A binder for the Escherichia coli transcriptional activator FeaR faces a problem of mixed chemistry. The site combines aliphatic and aromatic side chains, which favor being covered, with charged groups and backbone edges, which need polar partners if they lose their water. Here a 68-residue minibinder approaches it with two helices.

FeaR target sequence: MNPAVDNEFQQWLSQINQVCGNFTGRLLTERYTGVLDTHFAKGLKLSTVTTSGVNLSRTWQEVKGSDDAWFYTVFQLSGQAIMEQDERQVQIGAGDITLLDASRPCSLYWQESSKQISLLLPRTLLEQYFPHQNLSAQKDWTLTYPWCNSVIACYRRA

Starting binder sequence: SEEEEELEEMIEDLERLKRLFEKLLPIAEEMLEEDGDNDIIKEVINLLKNAIEKLREAIEETKKKLNQ

All structures and effects described here are computational predictions, judged by a score of the interface, and none is measured. Each candidate is built on and compared with the template, the best design so far. Substitutions are always in the binder, and the residues they touch are FeaR's.

The first candidate changes F to Y at position 21, where the first helix rests against FeaR's T73 and I97. The score is essentially unchanged. Tyrosine keeps both contacts and adds a hydrogen bond to T73, which may only repay the cost of taking its hydroxyl out of water.

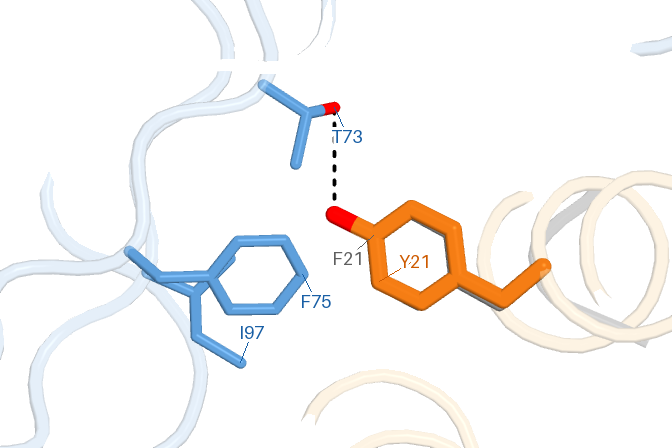
F to Y at position 21 beside FeaR's T73, F75 and I97, with the old side chain in gray, the new in orange and target residues in blue. Each close-up shows one of several predicted models, with close polar atoms joined by dashes; the text counts only contacts that most of the models share.

The next candidate combines L to Y at position 14, I to K at 40 and E to D at 43. Binder L14 has no regular partner, I40 touches D37 and L46, and E43 touches I117. The combination is inferior by the score. Y14 reaches W147, K40 forms a salt bridge with D37 and D43 meets L77, but the first helix loses contacts with T73, L44 and K42, which may outweigh those gains.

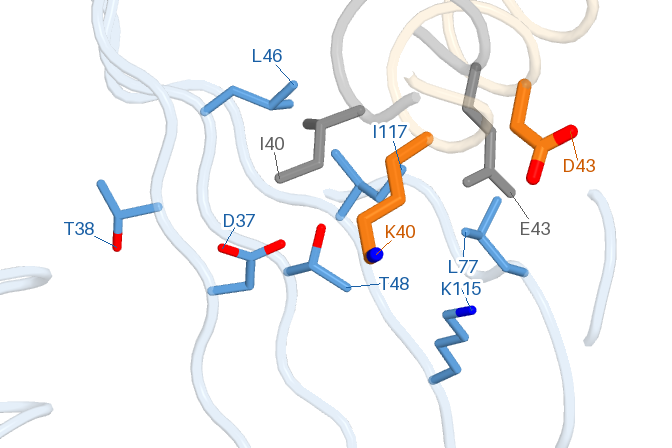
I to K at 40 and E to D at 43, near FeaR's D37, L46, L77 and I117.

Now consider M to E at position 10, L to M at 14, I to D at 40 and K to R at 54. The first two make no lasting contact, I40 lies against D37 and L46, and K54 against W147. This set is computed to be favorable, and all four substitutions enter the template. The binder repositions, with D40 pairing with FeaR's K115, M14 reaching W147, and R54 spanning W147 and C148; E10 stays free. The new charge pair and fuller coverage of the tryptophan are plausible causes. The same first-helix contacts disappear as in the previous candidate, so their loss alone cannot explain that result.

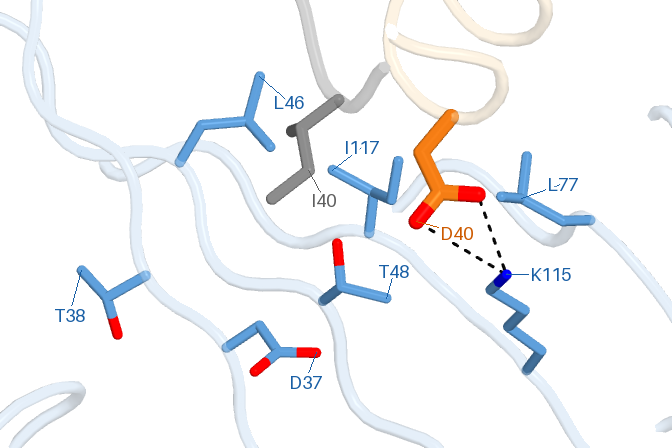
I to D at 40, among FeaR's D37, L77, K115 and I117.

R to N at position 19 shortens a side chain that lies against FeaR's Y129. The effect is computed to be neutral. Asparagine still reaches the ring, suggesting that this contact needs neither length nor charge.

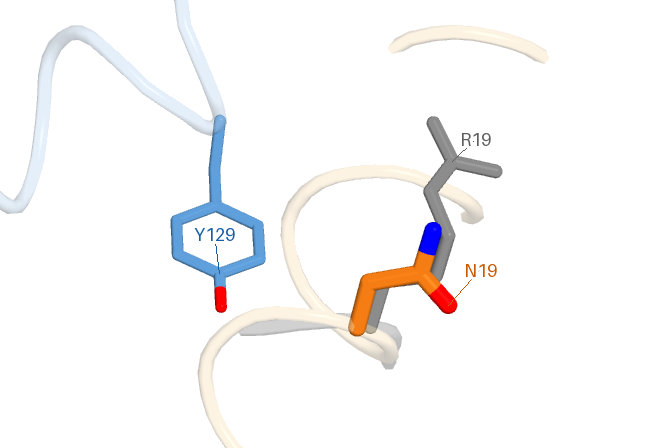
R to N at 19, beside FeaR's Y129.

Another candidate makes E to S at position 10, F to R at 21, I to V at 27 and E to Q at 30. Binder E10 is free, F21 touches I97, I27 touches K42 and L44, and E30 forms a salt bridge with K42. The result is far inferior by the score. The binder moves, S10 skims W147, V27 scarcely reaches L44, and Q30 touches K42 without the charge pair. R21 puts a charge against nonpolar I97, a likely cost, though the blame cannot be divided.

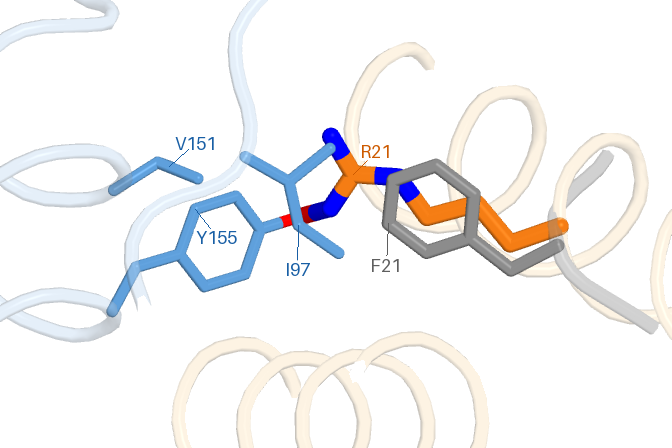
F to R at 21, with FeaR's I97, V151 and Y155.

Take next D to E at position 13, F to E at 21 and L to D at 48. Binder D13 lacks a partner, while F21 and L48 cover I97 and F75. These substitutions are computed to be unfavorable. In an altered placement, E13 only grazes P146, and E21 and D48 keep just faint contact with the strands. Carboxylates are costly to dehydrate and probably make poor covers for this hydrophobic surface.

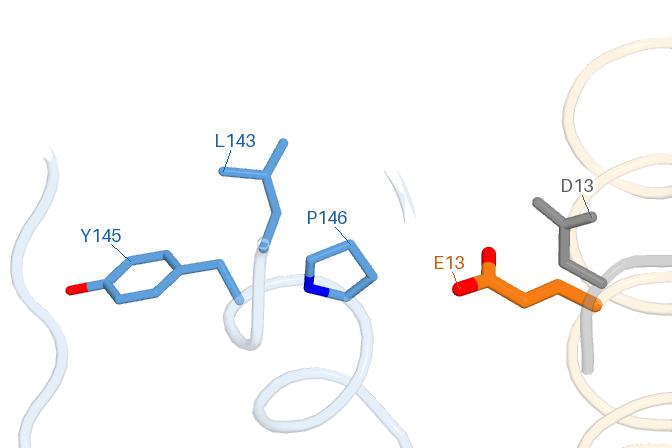
D to E at 13, near FeaR's L143, Y145 and P146.

The following candidate has R to M at position 16, M to V at 31, V to Y at 44 and A to W at 58. Binder R16 touches Y129, F130 and P131, M31 touches A41 and L46, V44 touches F75 and I117, and A58 is free. The outcome is computed to be strongly unfavorable. M16 now meets W141, V31 keeps only A41, Y44 adds L46 and W58 finds S150. The binder is displaced, and its positions 19 and 20 leave Y129. The added bulk may prevent the helices from seating as before.

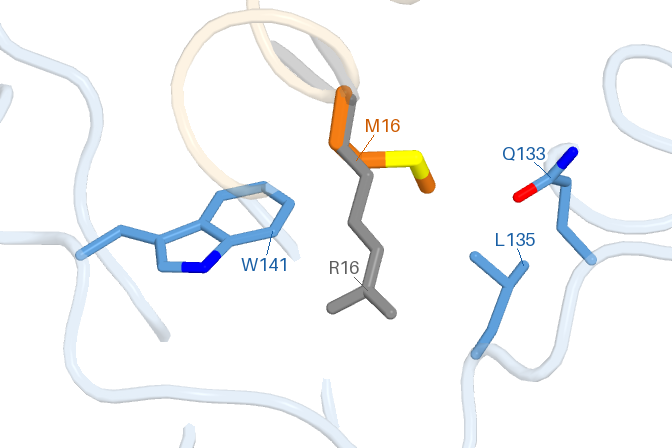
R to M at 16, with FeaR's Q133, L135 and W141 and the old binder overlaid on the new placement.

R to N at position 16, made alone, alters the residue lying across FeaR's Y129, F130 and P131. By the score, the two designs are equivalent. N16 gives up P131 but hydrogen bonds to the Y129 backbone, and binder D13 gains a hydrogen bond to Q133. A short polar group seems able to stand in for arginine.

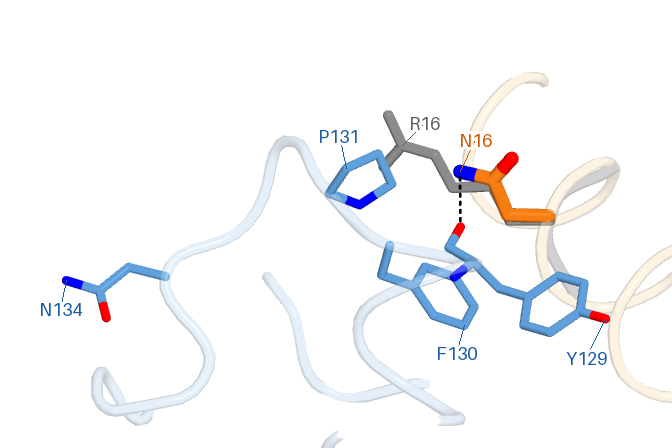
R to N at 16, beside FeaR's Y129, F130 and P131.

Next come E to L at position 30, D to L at 35 and A to G at 51. Binder E30 pairs with K42, D35 hydrogen bonds to H39, and A51 brushes I97. The score stays level. L30 lies against K42, L35 covers H39 and A41, and G51 lightly meets I152. New nonpolar contact may offset the two lost polar interactions.

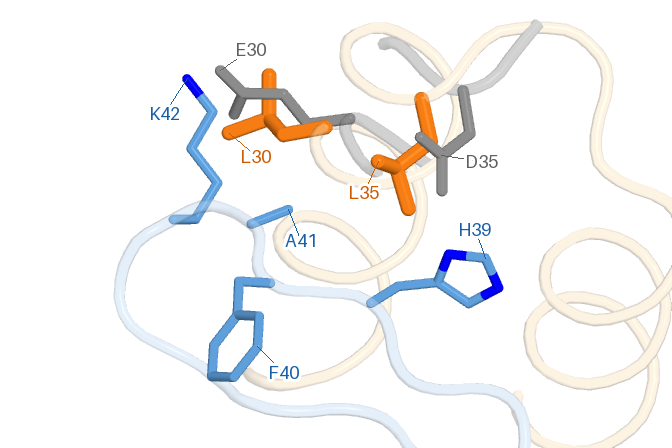
D to L at 35 and E to L at 30, along FeaR's H39, F40, A41 and K42.

A further candidate makes L to F at position 20, M to F at 31 and D to W at 35. Binder L20 touches L121, L126 and Y129, M31 touches A41 and L46, and D35 hydrogen bonds to H39. It is superior by the score and becomes the template. F20 sits among L99, L126, Y129 and F130. F31 spreads across H39, F40, A41, L44, K45, L46 and L119, while W35 lies on H39 and hydrogen bonds to the backbone of FeaR's F40. Broad rings probably fill these surfaces better, although no single ring can be credited.

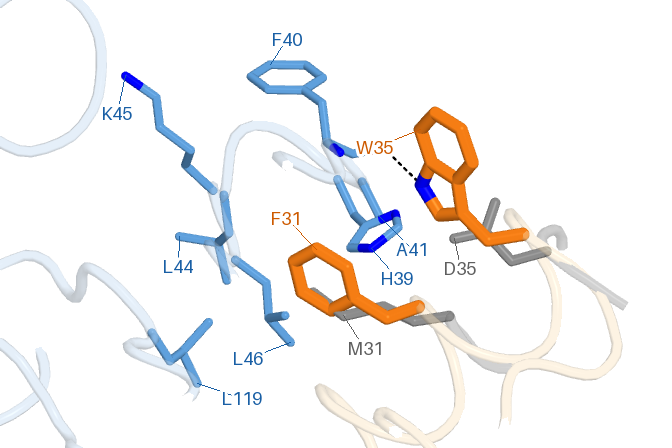
M to F at 31 and D to W at 35, with FeaR's H39, F40, A41, L44 and L46.

On this template come E to R at position 6, L to F at 17, F to R at 20 and E to L at 43. Binder E6 is free, L17 touches F130, F20 occupies the cluster around L126 and Y129, and E43 touches L77. The candidate is inferior by a wide margin in score. R6 stays free and L43 keeps L77, but the binder resettles, with F17 against Y145 and W147 and R20 hydrogen bonded to the D140 backbone. Binder R16 loses its hold on the 129 to 131 stretch. The hydrophobic cluster plausibly cannot accommodate arginine's charge.

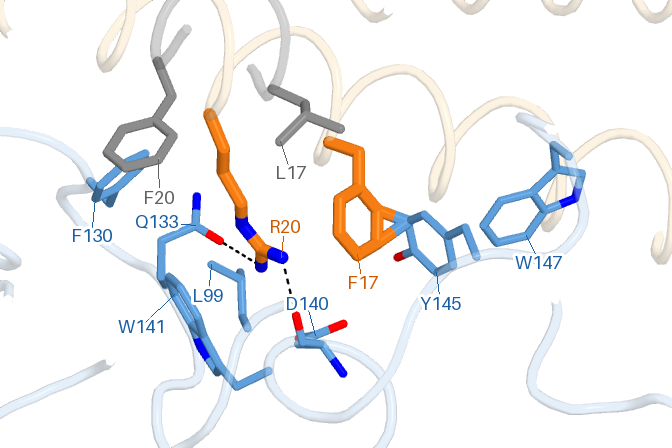
F to R at 20 and L to F at 17, with FeaR's F130, D140, W141, Y145 and W147.

L to I at position 47 changes a second-helix residue that touches FeaR's F75, G95 and I97. The substitution is computed to be favorable and is carried forward. Isoleucine has the same partners, and binder M14 even loses W147, so the contacts do not explain the gain. Branching closer to the backbone may simply fit these strands better.

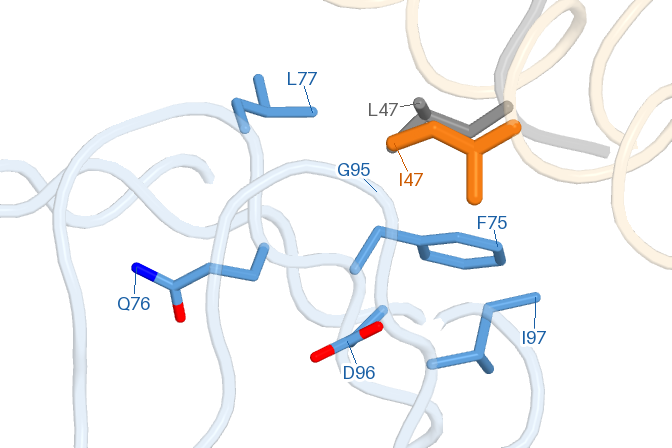
L to I at 47, against FeaR's F75, G95 and I97.

Now R to N at positions 16 and 19 accompanies L to A at 24. Binder R16 hydrogen bonds to the Y129 backbone and touches F130 and P131, R19 touches Y129, and L24 touches L121. The score marks this candidate as inferior. Both asparagines still reach Y129, but A24 contacts nothing, and binder F20 and R54 lose F130 and W147. Each asparagine alone is neutral on an earlier template, so suspicion falls on the gap at 24, though the pair could also contribute.

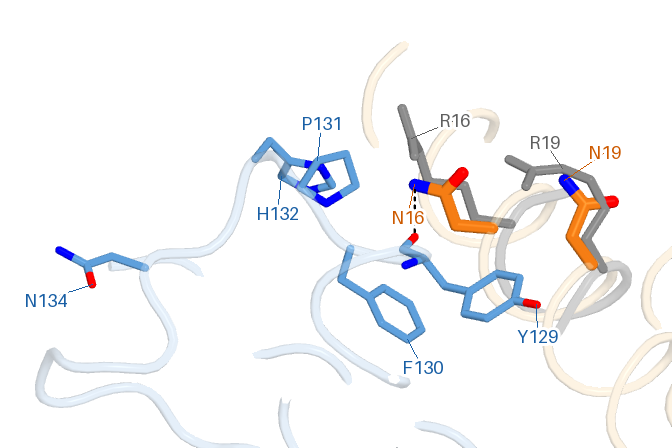
R to N at 16 and 19, near FeaR's Y129, F130 and P131.

E to Q at position 43 removes a charge beside FeaR's L77. The computed effect is negligible. Q43 adds a hydrogen bond to the L77 backbone while binder I47 loses F75, and the two may cancel.

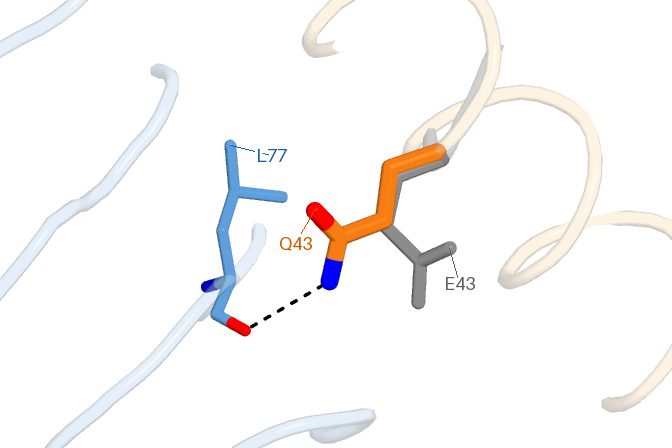
E to Q at 43, beside FeaR's L77.

F to Y at position 21 returns, with the phenylalanine now touching only FeaR's I97. The candidate ties with the template by the score. Tyrosine keeps that contact without a hydrogen bond, suggesting that the ring is the useful part.

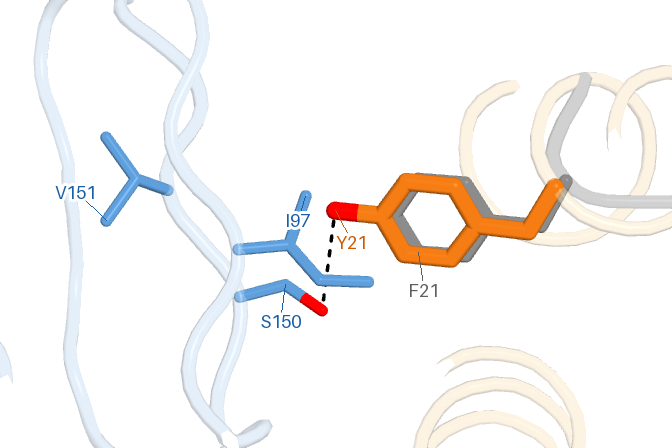
F to Y at 21, with FeaR's I97, S150 and V151.

The next set is K to R at position 23, L to Y at 24, I to A at 27 and E to Q at 30. Binder K23 touches L125 and Y129, L24 touches L121, I27 touches L44, and E30 pairs with K42. Together they are computed to be very unfavorable. Y24 adds L119, but R23 loses L125, A27 hardly reaches L44 and Q30 forms no salt bridge. Binder F31 and W35 also lose their links to FeaR's F40. Extra bulk at 24 with too little at 27 may unseat this end of the helix.

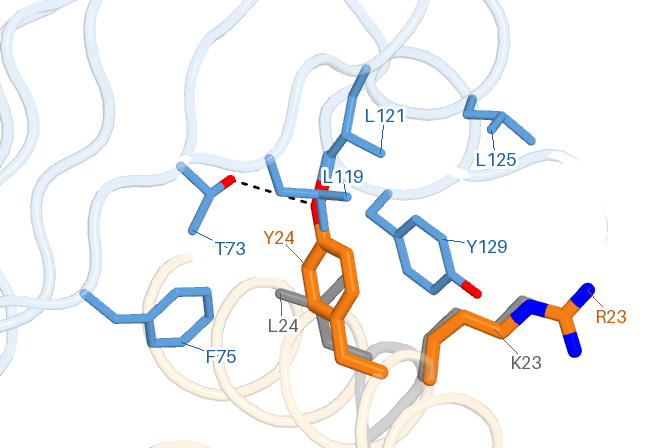
L to Y at 24 and K to R at 23, with FeaR's L119, L121, L125 and Y129.

Consider D to G at position 13, F to Y at 21 and A to G at 58. Binder D13 now touches W141 and pairs with R157, F21 touches I97, and A58 touches Y145. The score shows no real difference. Y21 keeps I97, both glycines lose their partners, and binder L17 leaves F130. These contacts appear to contribute little.

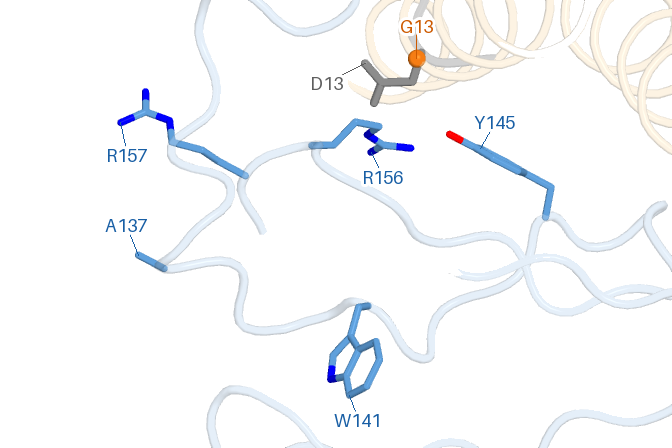
D to G at 13, near FeaR's W141, Y145 and R157.

Another candidate joins D to Y at position 13, F to L at 31 and I to V at 47. Binder D13 meets W141 and R157, F31 covers much of the 39 to 46 stretch and L119, and I47 touches F75, G95 and I97. It is inferior by the score. Y13 touches F130 and W141, but L31 retains only A41, V47 loses F75, and binder W35 loses its backbone hydrogen bond. The smaller side chains probably leave hydrophobic surface uncovered.

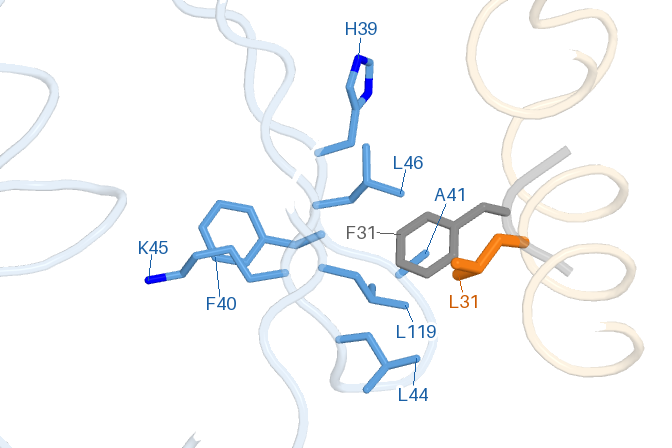
F to L at 31, with FeaR's H39, A41, L44, L46 and L119.

Then come E to P at position 2, K to M at 23, E to L at 34 and E to Q at 43. Binder E2 is free, K23 touches L125 and Y129, E34 skims F40 and A41, and E43 touches L77. The set is computed to be neutral. P2 remains free, L34 only brushes A41, and Q43 again bonds to the L77 backbone. M23 keeps both partners, suggesting that lysine serves there through its hydrocarbon chain.

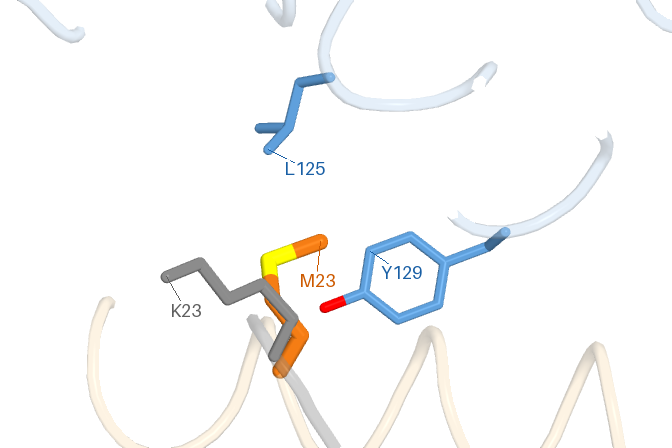
K to M at 23, against FeaR's L125 and Y129.

The best design overall is the template established by L to I at position 47. It carries E10, M14, F20, F31, W35, D40, I47 and R54, is far superior to the start by the score, and has a confidently predicted interface.

Final binder sequence: SEEEEELEEEIEDMERLKRFFEKLLPIAEEFLEEWGDNDDIKEVINILKNAIERLREAIEETKKKLNQ

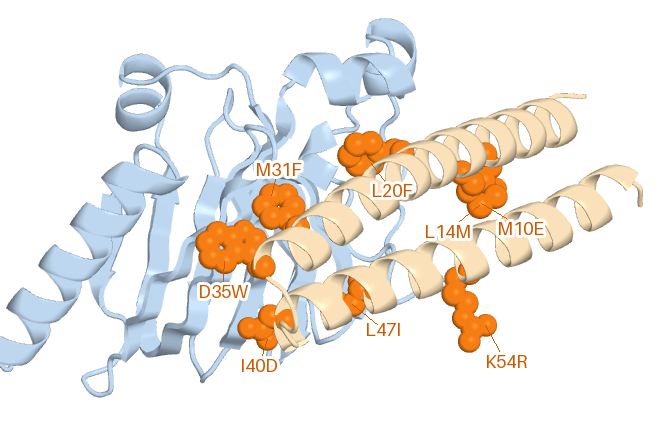
The final complex, with FeaR in pale blue, the binder in pale orange and side chains that differ from the start as orange spheres.

For this target, the predictions favor well-fitted hydrophobic coverage from both helices. The first helix does best with phenylalanine at 20 in FeaR's cluster around L126, Y129 and F130, and with phenylalanine at 31 and tryptophan at 35 along the stretch beginning at H39. Between them, it keeps either phenylalanine or tyrosine at 21 and sizable aliphatic residues at 24 and 27. The second helix presents V44, I47 and L48 to the surface around FeaR's F75, an acid at 40 to K115, and arginine at 54 to W147. Of the retained substitutions, only isoleucine at 47 is shown to help on its own.

The predictions tolerate alternatives at binder positions 13, 16, 19, 23, 34 and 43, and an extra hydrogen bond brings no automatic gain. They disfavor combinations that put charge at 20, 21 or 48, shrink 24, 27, 31 or 47, or place tyrosine at 24 or 44.